# Side-chain chemistry of a nanobody against a bacterial TNase-like domain

A protein surface rich in charged residues poses a chemical problem: a binder must cover the scattered nonpolar patches without stripping water from polar groups that it cannot then satisfy. The site on this bacterial TNase-like domain-containing protein is such a surface, formed from helices and neighbouring loops, and the binder is a nanobody. All structures and effects described here come from a structure prediction model, so real binding may differ.

Target sequence: MSYKYEYTNCKVKKIVDGDTIDIDIDLGFDCWLHNQRIRLAGIDTPESRTRNIDEKALGLAAKRRLKEVCKGTIKLVSHGRDKYGRILGTIFTPEGTDICFLLIEEGHAVEYHGGTKKIWA

Starting nanobody sequence: QVQLVESGGGLVQAGGSLRLSCAASGSSISNYFIGWYRQAPGKQRDFLAVITRIDTTYYADSVKGRFTISRDNAKNTAYLQMNSLKVEDTAVYYCAALQFRGGVTAYWGQGTQVTVSS

The two are predicted to dock like this:
Amino acid sequence: MSYKYEYTNCKVKKIVDGDTIDIDIDLGFDCWLHNQRIRLAGIDTPESRTRNIDEKALGLAAKRRLKEVCKGTIKLVSHGRDKYGRILGTIFTPEGTDICFLLIEEGHAVEYHGGTKKIWA
Amino acid sequence: QVQLVESGGGLVQAGGSLRLSCAASGSSISNYFIGWYRQAPGKQRDFLAVITRIDTTYYADSVKGRFTISRDNAKNTAYLQMNSLKVEDTAVYYCAALQFRGGVTAYWGQGTQVTVSS
């Protein structure tokens, strides 16, 4: 059985990139995890802090779109942490819209395929 | 694969308006984000505006409120409406068809000159 942890009251503090946000997570009982970095699970978006003007334009569009859809409270579904200590998560609007899926549908993100294994010869 | 040709550039007085067109062939623009950029002599190419596949638009701060990006998928053409033009807007203007598929692919037009005189 895989564990699924859901946090229905999260406040967005910063949009770092089109696939990365910082949030405060309500744990209940007046306990909060503050300023937690979330990597959006299963997607990749263009980098907004690159010298490549084409990628930067697309990255800024994705970042601004994420800011638009993350106004106010969001739900986090946690899938654990990555090797950098960020929470791997799927996020939802209060109305139940899967924000990760929305970004893919709008052309801001691609599904992350886990990469191609290098074949060691 | 997609080829882009800009048109509509020229000489215009400051305060004037101009509409640039970006005609595509070889593929439908509905498959791409379309961006507009410009490059003044001796400067790097600057981002101006982008329109997504669902017609959401984003602008550089320097042109927000003055420039409007749009497209007509039936004519396979994107547009840049430029109002309240300033001498500083003088540049070669480029459109680009953009895709993100784990990396960015960009297809560029050849550019159209816009010259704003005082």

Residues are numbered sequentially along each chain, not by an antibody convention. Every swap is in the nanobody, and each round is compared with the current lead, initially the starting design.

1. Leu98Ile/Phe100Leu alters CDR3, where Leu98 lies against target Asp54 and Leu58, and Phe100 covers target Asp44, Thr45, Pro46 and Val110. Predicted affinity is far lower, and the pair is dropped. No reliable binding arrangement emerges. Losing the ring or moving the branch point at 98 could each spoil the fit.

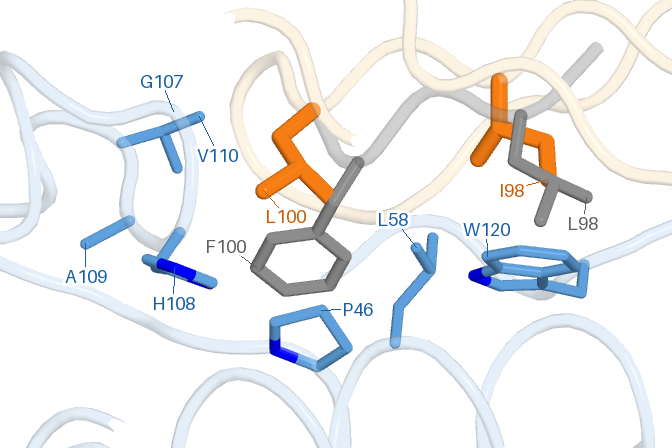
Phe100Leu and Leu98Ile near target Pro46, Leu58 and Val110, with old side chains gray, new ones orange and target residues blue. Only one of the repeated predictions is pictured each time, with dashes for its possible hydrogen bonds; only those that persist from model to model count as bonds in the text.

2. Phe33Leu replaces a CDR1 ring that rests on target Leu58, Gly107 and His108. The swap gives much lower predicted affinity and is discarded. The nanobody cannot be placed with confidence, suggesting that hydrophobicity alone does not substitute for a flat ring.

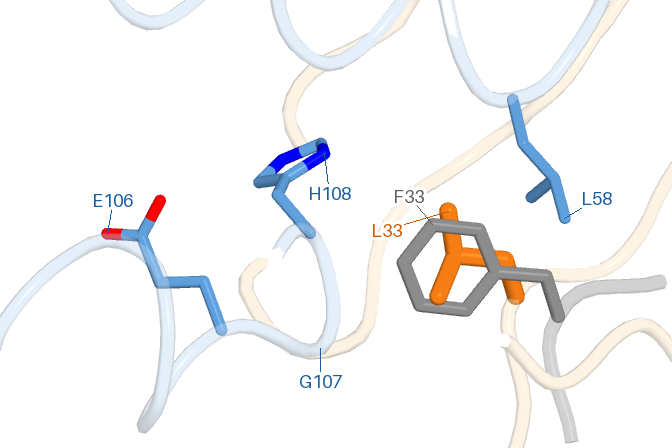
Phe33Leu beside target Leu58, Gly107 and His108.

3. Tyr58Lys/Tyr59Leu/Arg101Tyr spans CDR2 and CDR3. Tyr58 leans on target Ala61 and Arg64, Tyr59 grazes that arginine, and Arg101 brushes target Val110. Predicted affinity is sharply lower, so the lead stands. The binding geometry is uncertain; repulsion between the new lysine and target Arg64 is plausible, but no swap can be singled out.

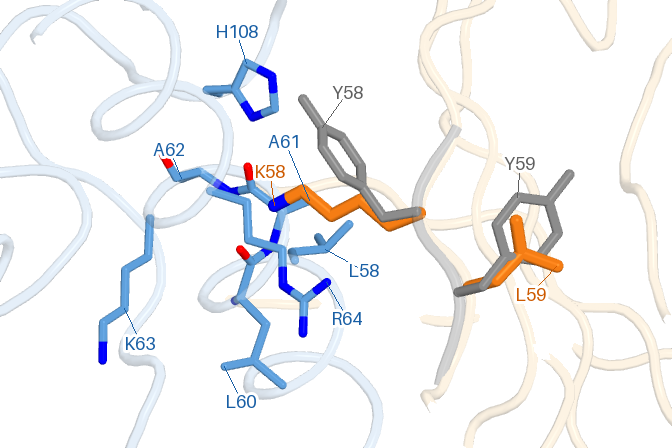
Tyr58Lys and Tyr59Leu, laid onto the earlier design's pose, near target Leu60, Ala61 and Arg64.

4. Phe33Gln offers a polar amide in place of the ring against target Leu58, Gly107 and His108. The variant is set aside with far lower predicted affinity. Again no dependable complex forms. Since leucine and glutamine differ in polarity yet fare alike, the missing ring is the likely cause.

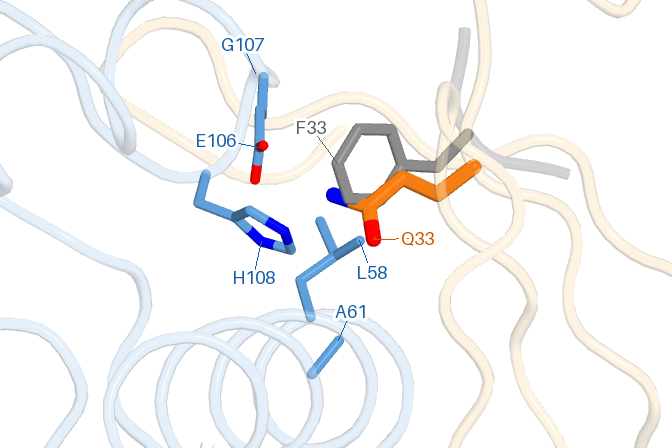
Phe33Gln near target Leu58, Ala61, Gly107 and His108.

5. Ile34Val/Phe100Tyr/Val104Ala touches CDR1 and CDR3. Ile34 has no lasting partner, Phe100 covers target Asp44, Thr45, Pro46 and Val110, and Val104 meets target Asp54, Glu55 and Leu58. Predicted affinity is higher, and this becomes the current lead. Tyr100 keeps the packing and hydrogen-bonds to target Asp44, while Val34 stays clear of the target. Ala104 gives up target Leu58, and nanobody Trp108 loses target Asp54. The hydroxyl is an attractive explanation, although the three swaps share the credit.

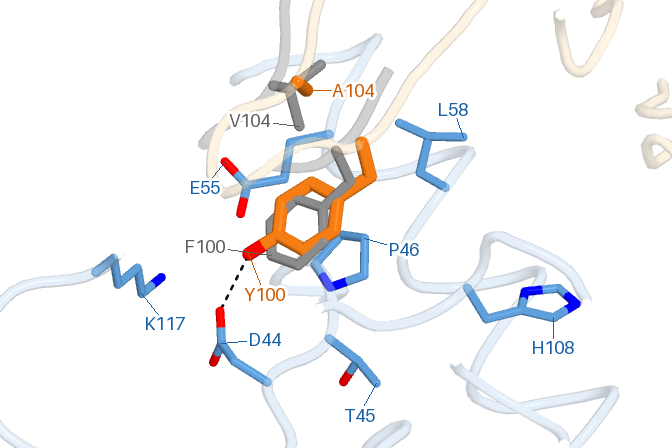
Phe100Tyr and Val104Ala near target Asp44, Thr45, Pro46, Glu55 and Leu58.

6. Thr52Ser removes a methyl group from a CDR2 residue that only skims target His108. The result is higher predicted affinity, and the swap is carried forward. Serine makes equally light contact, but nanobody Phe33 now reaches target Ala61, and nanobody Tyr58 moves from Ala61 to target Leu60. Nanobody Tyr59 loses a backbone hydrogen bond to target Arg64. The smaller residue may let its neighbours settle more closely.

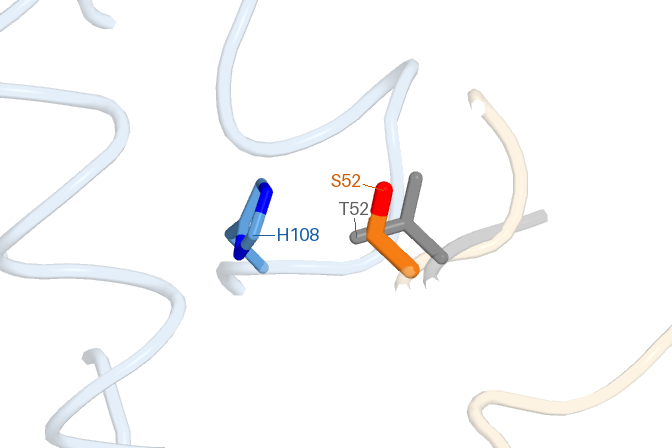
Thr52Ser next to target His108.

7. Arg53Asn/Tyr58His shortens two CDR2 side chains. Arg53 hydrogen-bonds to the backbone of target Glu105, and Tyr58 lies on target Leu60 and Arg64. Predicted affinity comes out lower, and neither swap is kept. Asn53 merely brushes target Glu106 and Gly107, while His58 retains only Leu60. Asparagine probably lacks the reach for the backbone bond, though either loss could matter.

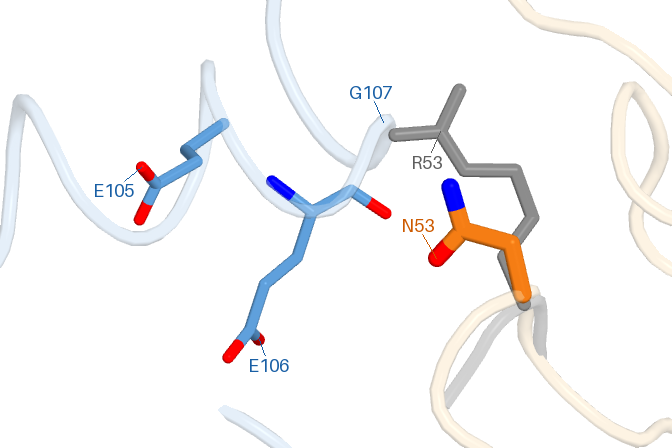
Arg53Asn near target Glu105, Glu106 and Gly107.

8. Ile54Val/Thr56Ser trims CDR2, where Ile54 sits against target Glu106 and Thr56 makes glancing contact with target Glu68. With higher predicted affinity, this variant takes over as the current lead. Val54 preserves its contact, and Ser56 hydrogen-bonds to Glu68. An unbranched serine may aim its hydroxyl at the carboxylate more easily, but its contribution is not separated from that of valine.

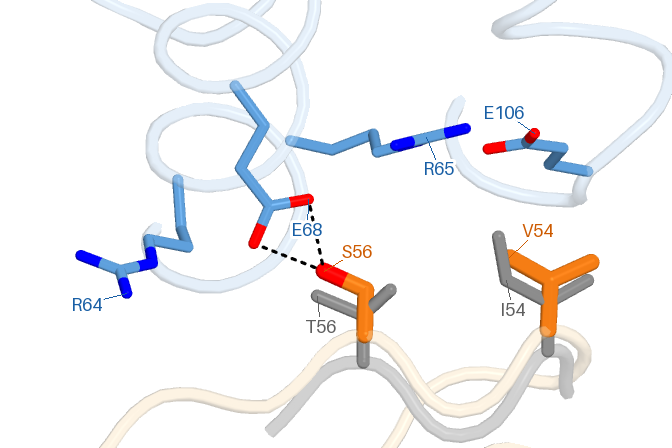
Thr56Ser and Ile54Val near target Arg65, Glu68 and Glu106.

9. Phe33His/Tyr58Glu/Arg101Asn changes all three CDRs. Phe33 contacts target Leu58, Ala61, Gly107 and His108; Tyr58 contacts target Leu60 and Arg64; Arg101 grazes target Val110. Predicted affinity is about the same, and the lead is retained. His33 keeps Leu58 and hydrogen-bonds to the Gly107 backbone, Glu58 forms a salt bridge with Arg64, and Asn101 remains peripheral. The new polar bonds may only repay lost packing and the cost of shedding water.

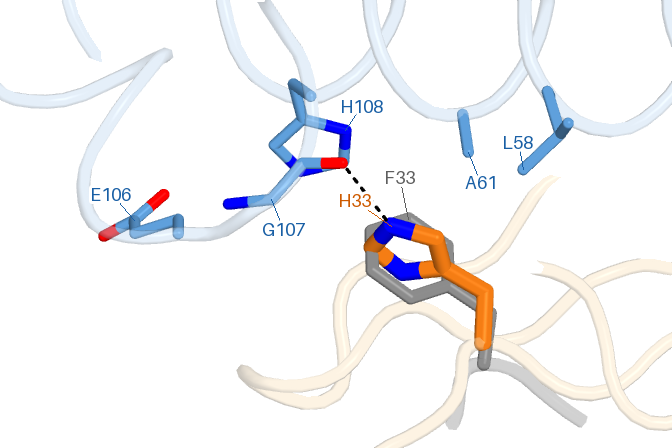
Phe33His among target Leu58, Ala61, Gly107 and His108.

10. Tyr58Glu alone puts an acid in place of the ring on target Leu60 and Arg64. Predicted affinity is essentially unchanged, so tyrosine stays. Glu58 pairs with Arg64 and releases Leu60, which nanobody Phe47 picks up, while nanobody Tyr100 gains target Leu58. The salt bridge seems worth roughly as much as the ring it replaces.

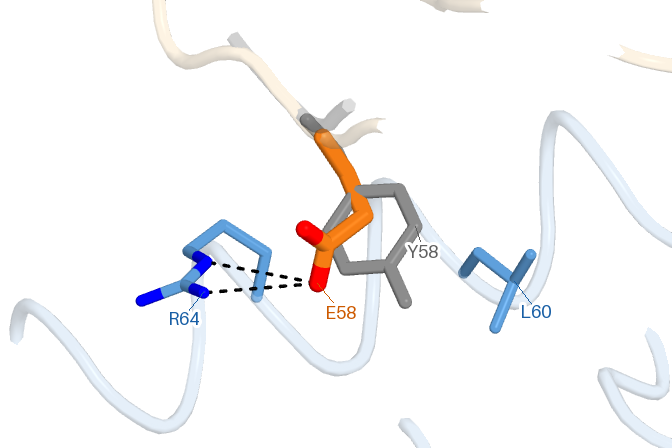
Tyr58Glu beside target Leu60 and Arg64.

11. Tyr58Glu/Arg101Asn replaces both the ring on target Leu60 and Arg64 and the arginine skirting target Val110. No real change in predicted affinity follows, and the lead holds. Glu58 touches Arg64 without a salt bridge this time, and Asn101 still just skirts Val110. The ion pair appears neither stable nor decisive.

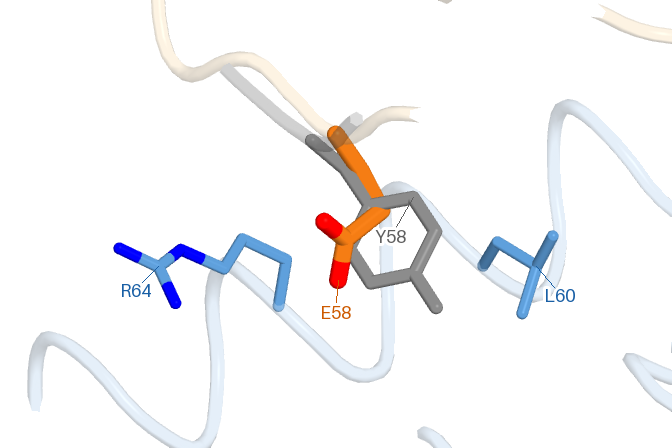
Tyr58Glu with target Leu60 and Arg64.

12. Arg101Asn by itself removes a CDR3 charge that lies loosely beside target Val110. Predicted affinity stays level, and the swap is not adopted. Asn101 now rests against target Trp120, a contact that seems too peripheral to count.

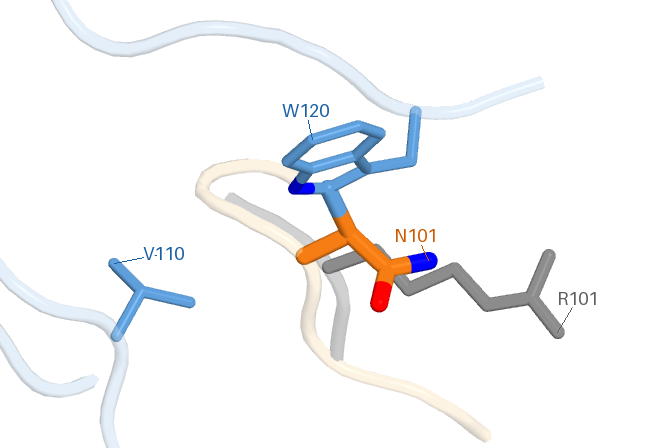
Arg101Asn near target Val110 and Trp120.

13. Asn31Leu/Phe33His/Tyr58Glu combines two CDR1 swaps with one in CDR2. Asn31 has no regular partner, Phe33 spans target Leu58, Ala61, Gly107 and His108, and Tyr58 covers target Leu60 and Arg64. The variant matches the lead in predicted affinity without displacing it. Leu31 finds nothing to bury, His33 bonds to the Gly107 backbone, and Glu58 pairs with Arg64. Nanobody Leu98 loses target Asp54, and gains and losses apparently balance.

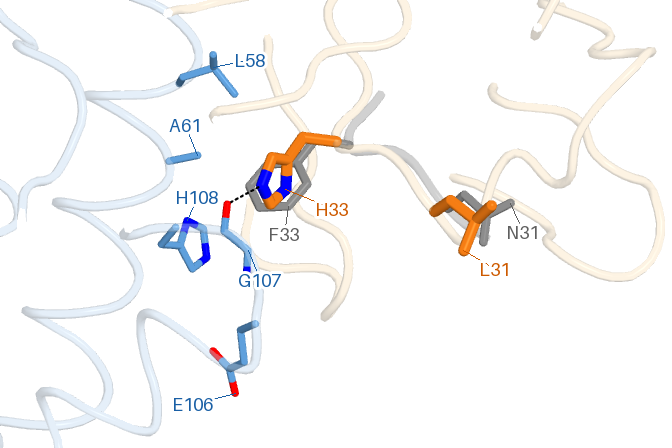
Phe33His and Asn31Leu, with target Leu58, Gly107 and His108.

14. Val50Leu/Tyr100Ser enlarges a CDR2 residue seated on target Ala61 and shrinks the CDR3 residue that bonds to target Asp44 and covers Thr45, Pro46 and Val110. Predicted affinity is far lower, and both are rejected. The nanobody shifts: Leu50 makes only faint contacts, Ser100 bonds to the backbone of target Gly107, and nanobody Ser56 loses target Glu68. Serine probably cannot fill the ring's space or reach Asp44, though crowding by leucine may contribute.

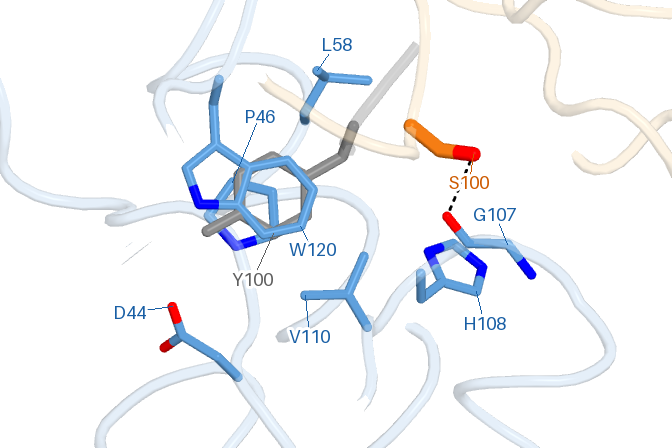
Tyr100Ser near target Asp44, Pro46, Gly107 and Val110.

15. Phe33His alone exchanges the ring on target Leu58, Ala61, Gly107 and His108 for a smaller, polar one. Predicted affinity is comparable, and phenylalanine remains. His33 loses Ala61 but keeps the other partners and hydrogen-bonds to the Gly107 backbone. Set beside leucine and glutamine, tried on the starting design, this suggests that a flat aromatic shape matters more than polarity.

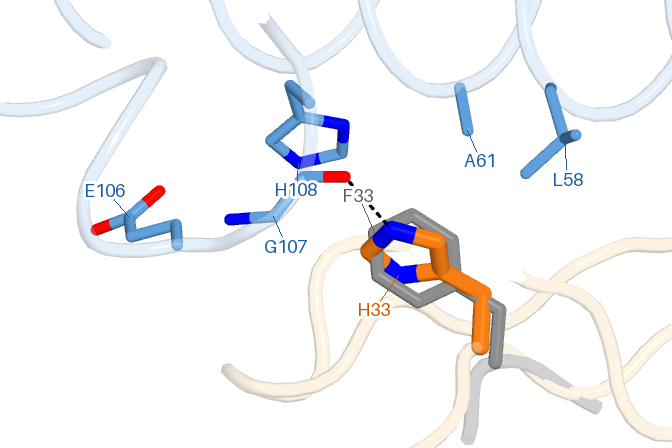
Phe33His against target Leu58, Gly107 and His108.

16. Tyr58Glu/Thr105Arg replaces the ring on target Leu60 and Arg64, along with a CDR3 threonine that has no persistent contact. The lead is kept, as predicted affinity hardly moves. Glu58 again pairs with Arg64, while Arg105 finds no partner and probably stays in solvent.

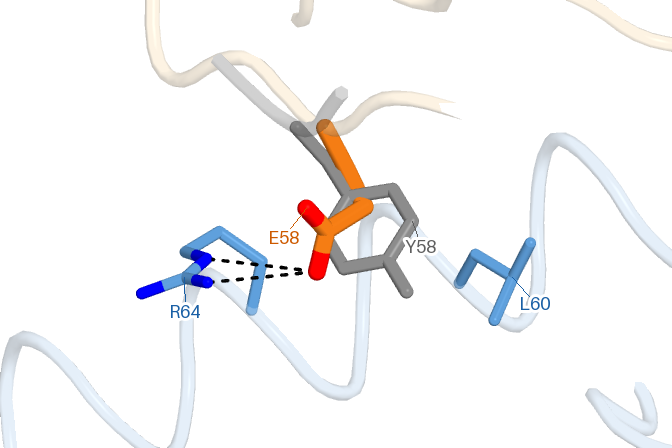
Tyr58Glu near target Leu60 and Arg64.

17. Thr57Phe adds bulk to a CDR2 residue at the fringe of target Arg64 and Glu68. Predicted affinity is much as before, and threonine is retained. Phe57 only grazes Arg64, so the ring presumably buries little surface.

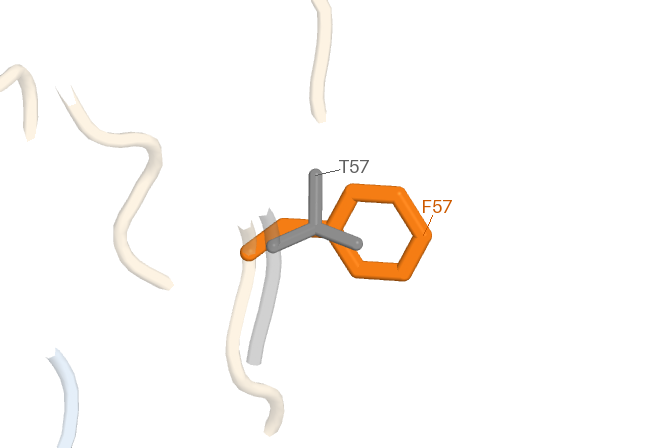
Thr57Phe, with no target residue close enough to be drawn.

18. Asp55Gly/Arg101Asn removes two charges: Asp55 in CDR2 has no consistent partner, and Arg101 brushes target Val110. Similar predicted affinity leaves the lead in place. Gly55 stays unengaged, while Asn101 contacts target Ile119 and Trp120 and hydrogen-bonds to the Trp120 backbone. These added contacts do not explain the flat result.

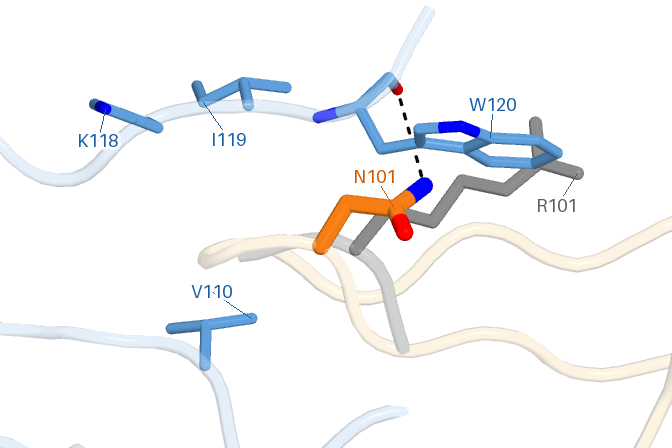
Arg101Asn near target Val110, Ile119 and Trp120.

19. Tyr100Leu removes the ring that bonds to target Asp44 and covers Thr45, Pro46 and Val110. Predicted affinity is much lower, and tyrosine stays. Leu100 touches target Pro46, Leu58, Ala109, Val110 and Trp120 but abandons Asp44 and Thr45. Nonpolar contacts apparently cannot replace the ring and its hydroxyl, which also suggests an explanation for round 1.

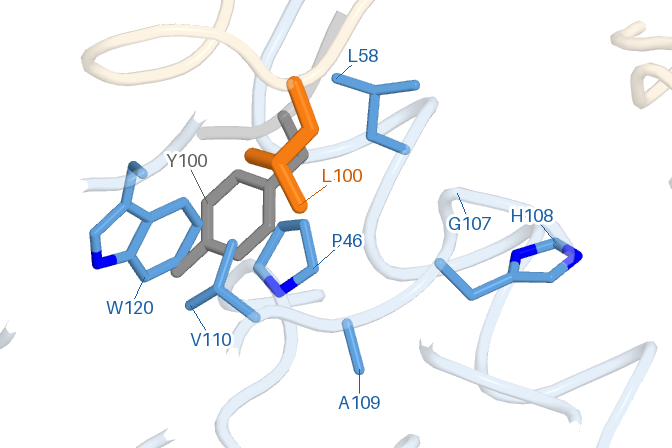
Tyr100Leu among target Pro46, Leu58, Ala109, Val110 and Trp120.

The best design overall is the lead from round 8, carrying Ile34Val/Thr52Ser/Ile54Val/Thr56Ser/Phe100Tyr/Val104Ala. Its predicted affinity is far higher than that of the start, and its interface is modelled with confidence.

Final nanobody sequence: QVQLVESGGGLVQAGGSLRLSCAASGSSISNYFVGWYRQAPGKQRDFLAVISRVDSTYYADSVKGRFTISRDNAKNTAYLQMNSLKVEDTAVYYCAALQYRGGATAYWGQGTQVTVSS

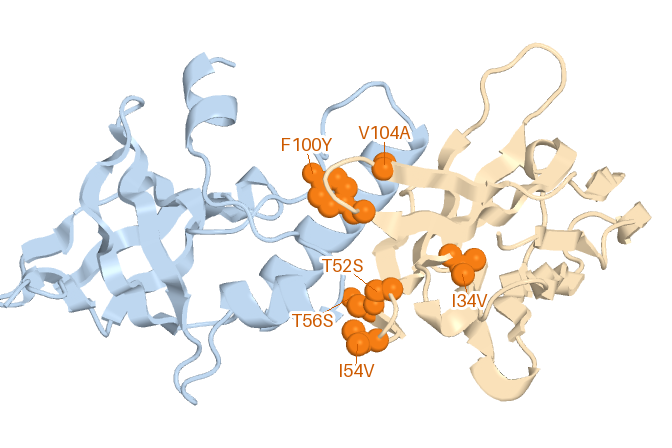
The whole final complex, with the target pale blue, the nanobody pale orange and side chains that differ from the start as orange spheres.

The predictions favor a binder anchored by two aromatic rings. Position 33 calls for phenylalanine or histidine against target Leu58, Gly107 and His108. Position 100 suits tyrosine, which covers target Pro46 and Val110 while bonding to Asp44. In CDR2, they favor serine at 52 and, on evidence from combined swaps, valines at 50 and 54, arginine at 53 to reach the target Glu105 backbone, and serine at 56 for target Glu68. Position 58 accepts tyrosine or glutamate beside target Arg64.

Nanobody Leu98, Ala104 and Ala106 gather around target Asp54, and framework residues Tyr37, Arg45 and Trp108 around target Ile53, although most of these positions are untested. The predictions argue against non-aromatic residues at 33 or 100 and, less firmly, against lysine at 58. Swaps at the peripheral nanobody positions 31, 55, 57, 101 and 105 offer no computed gain.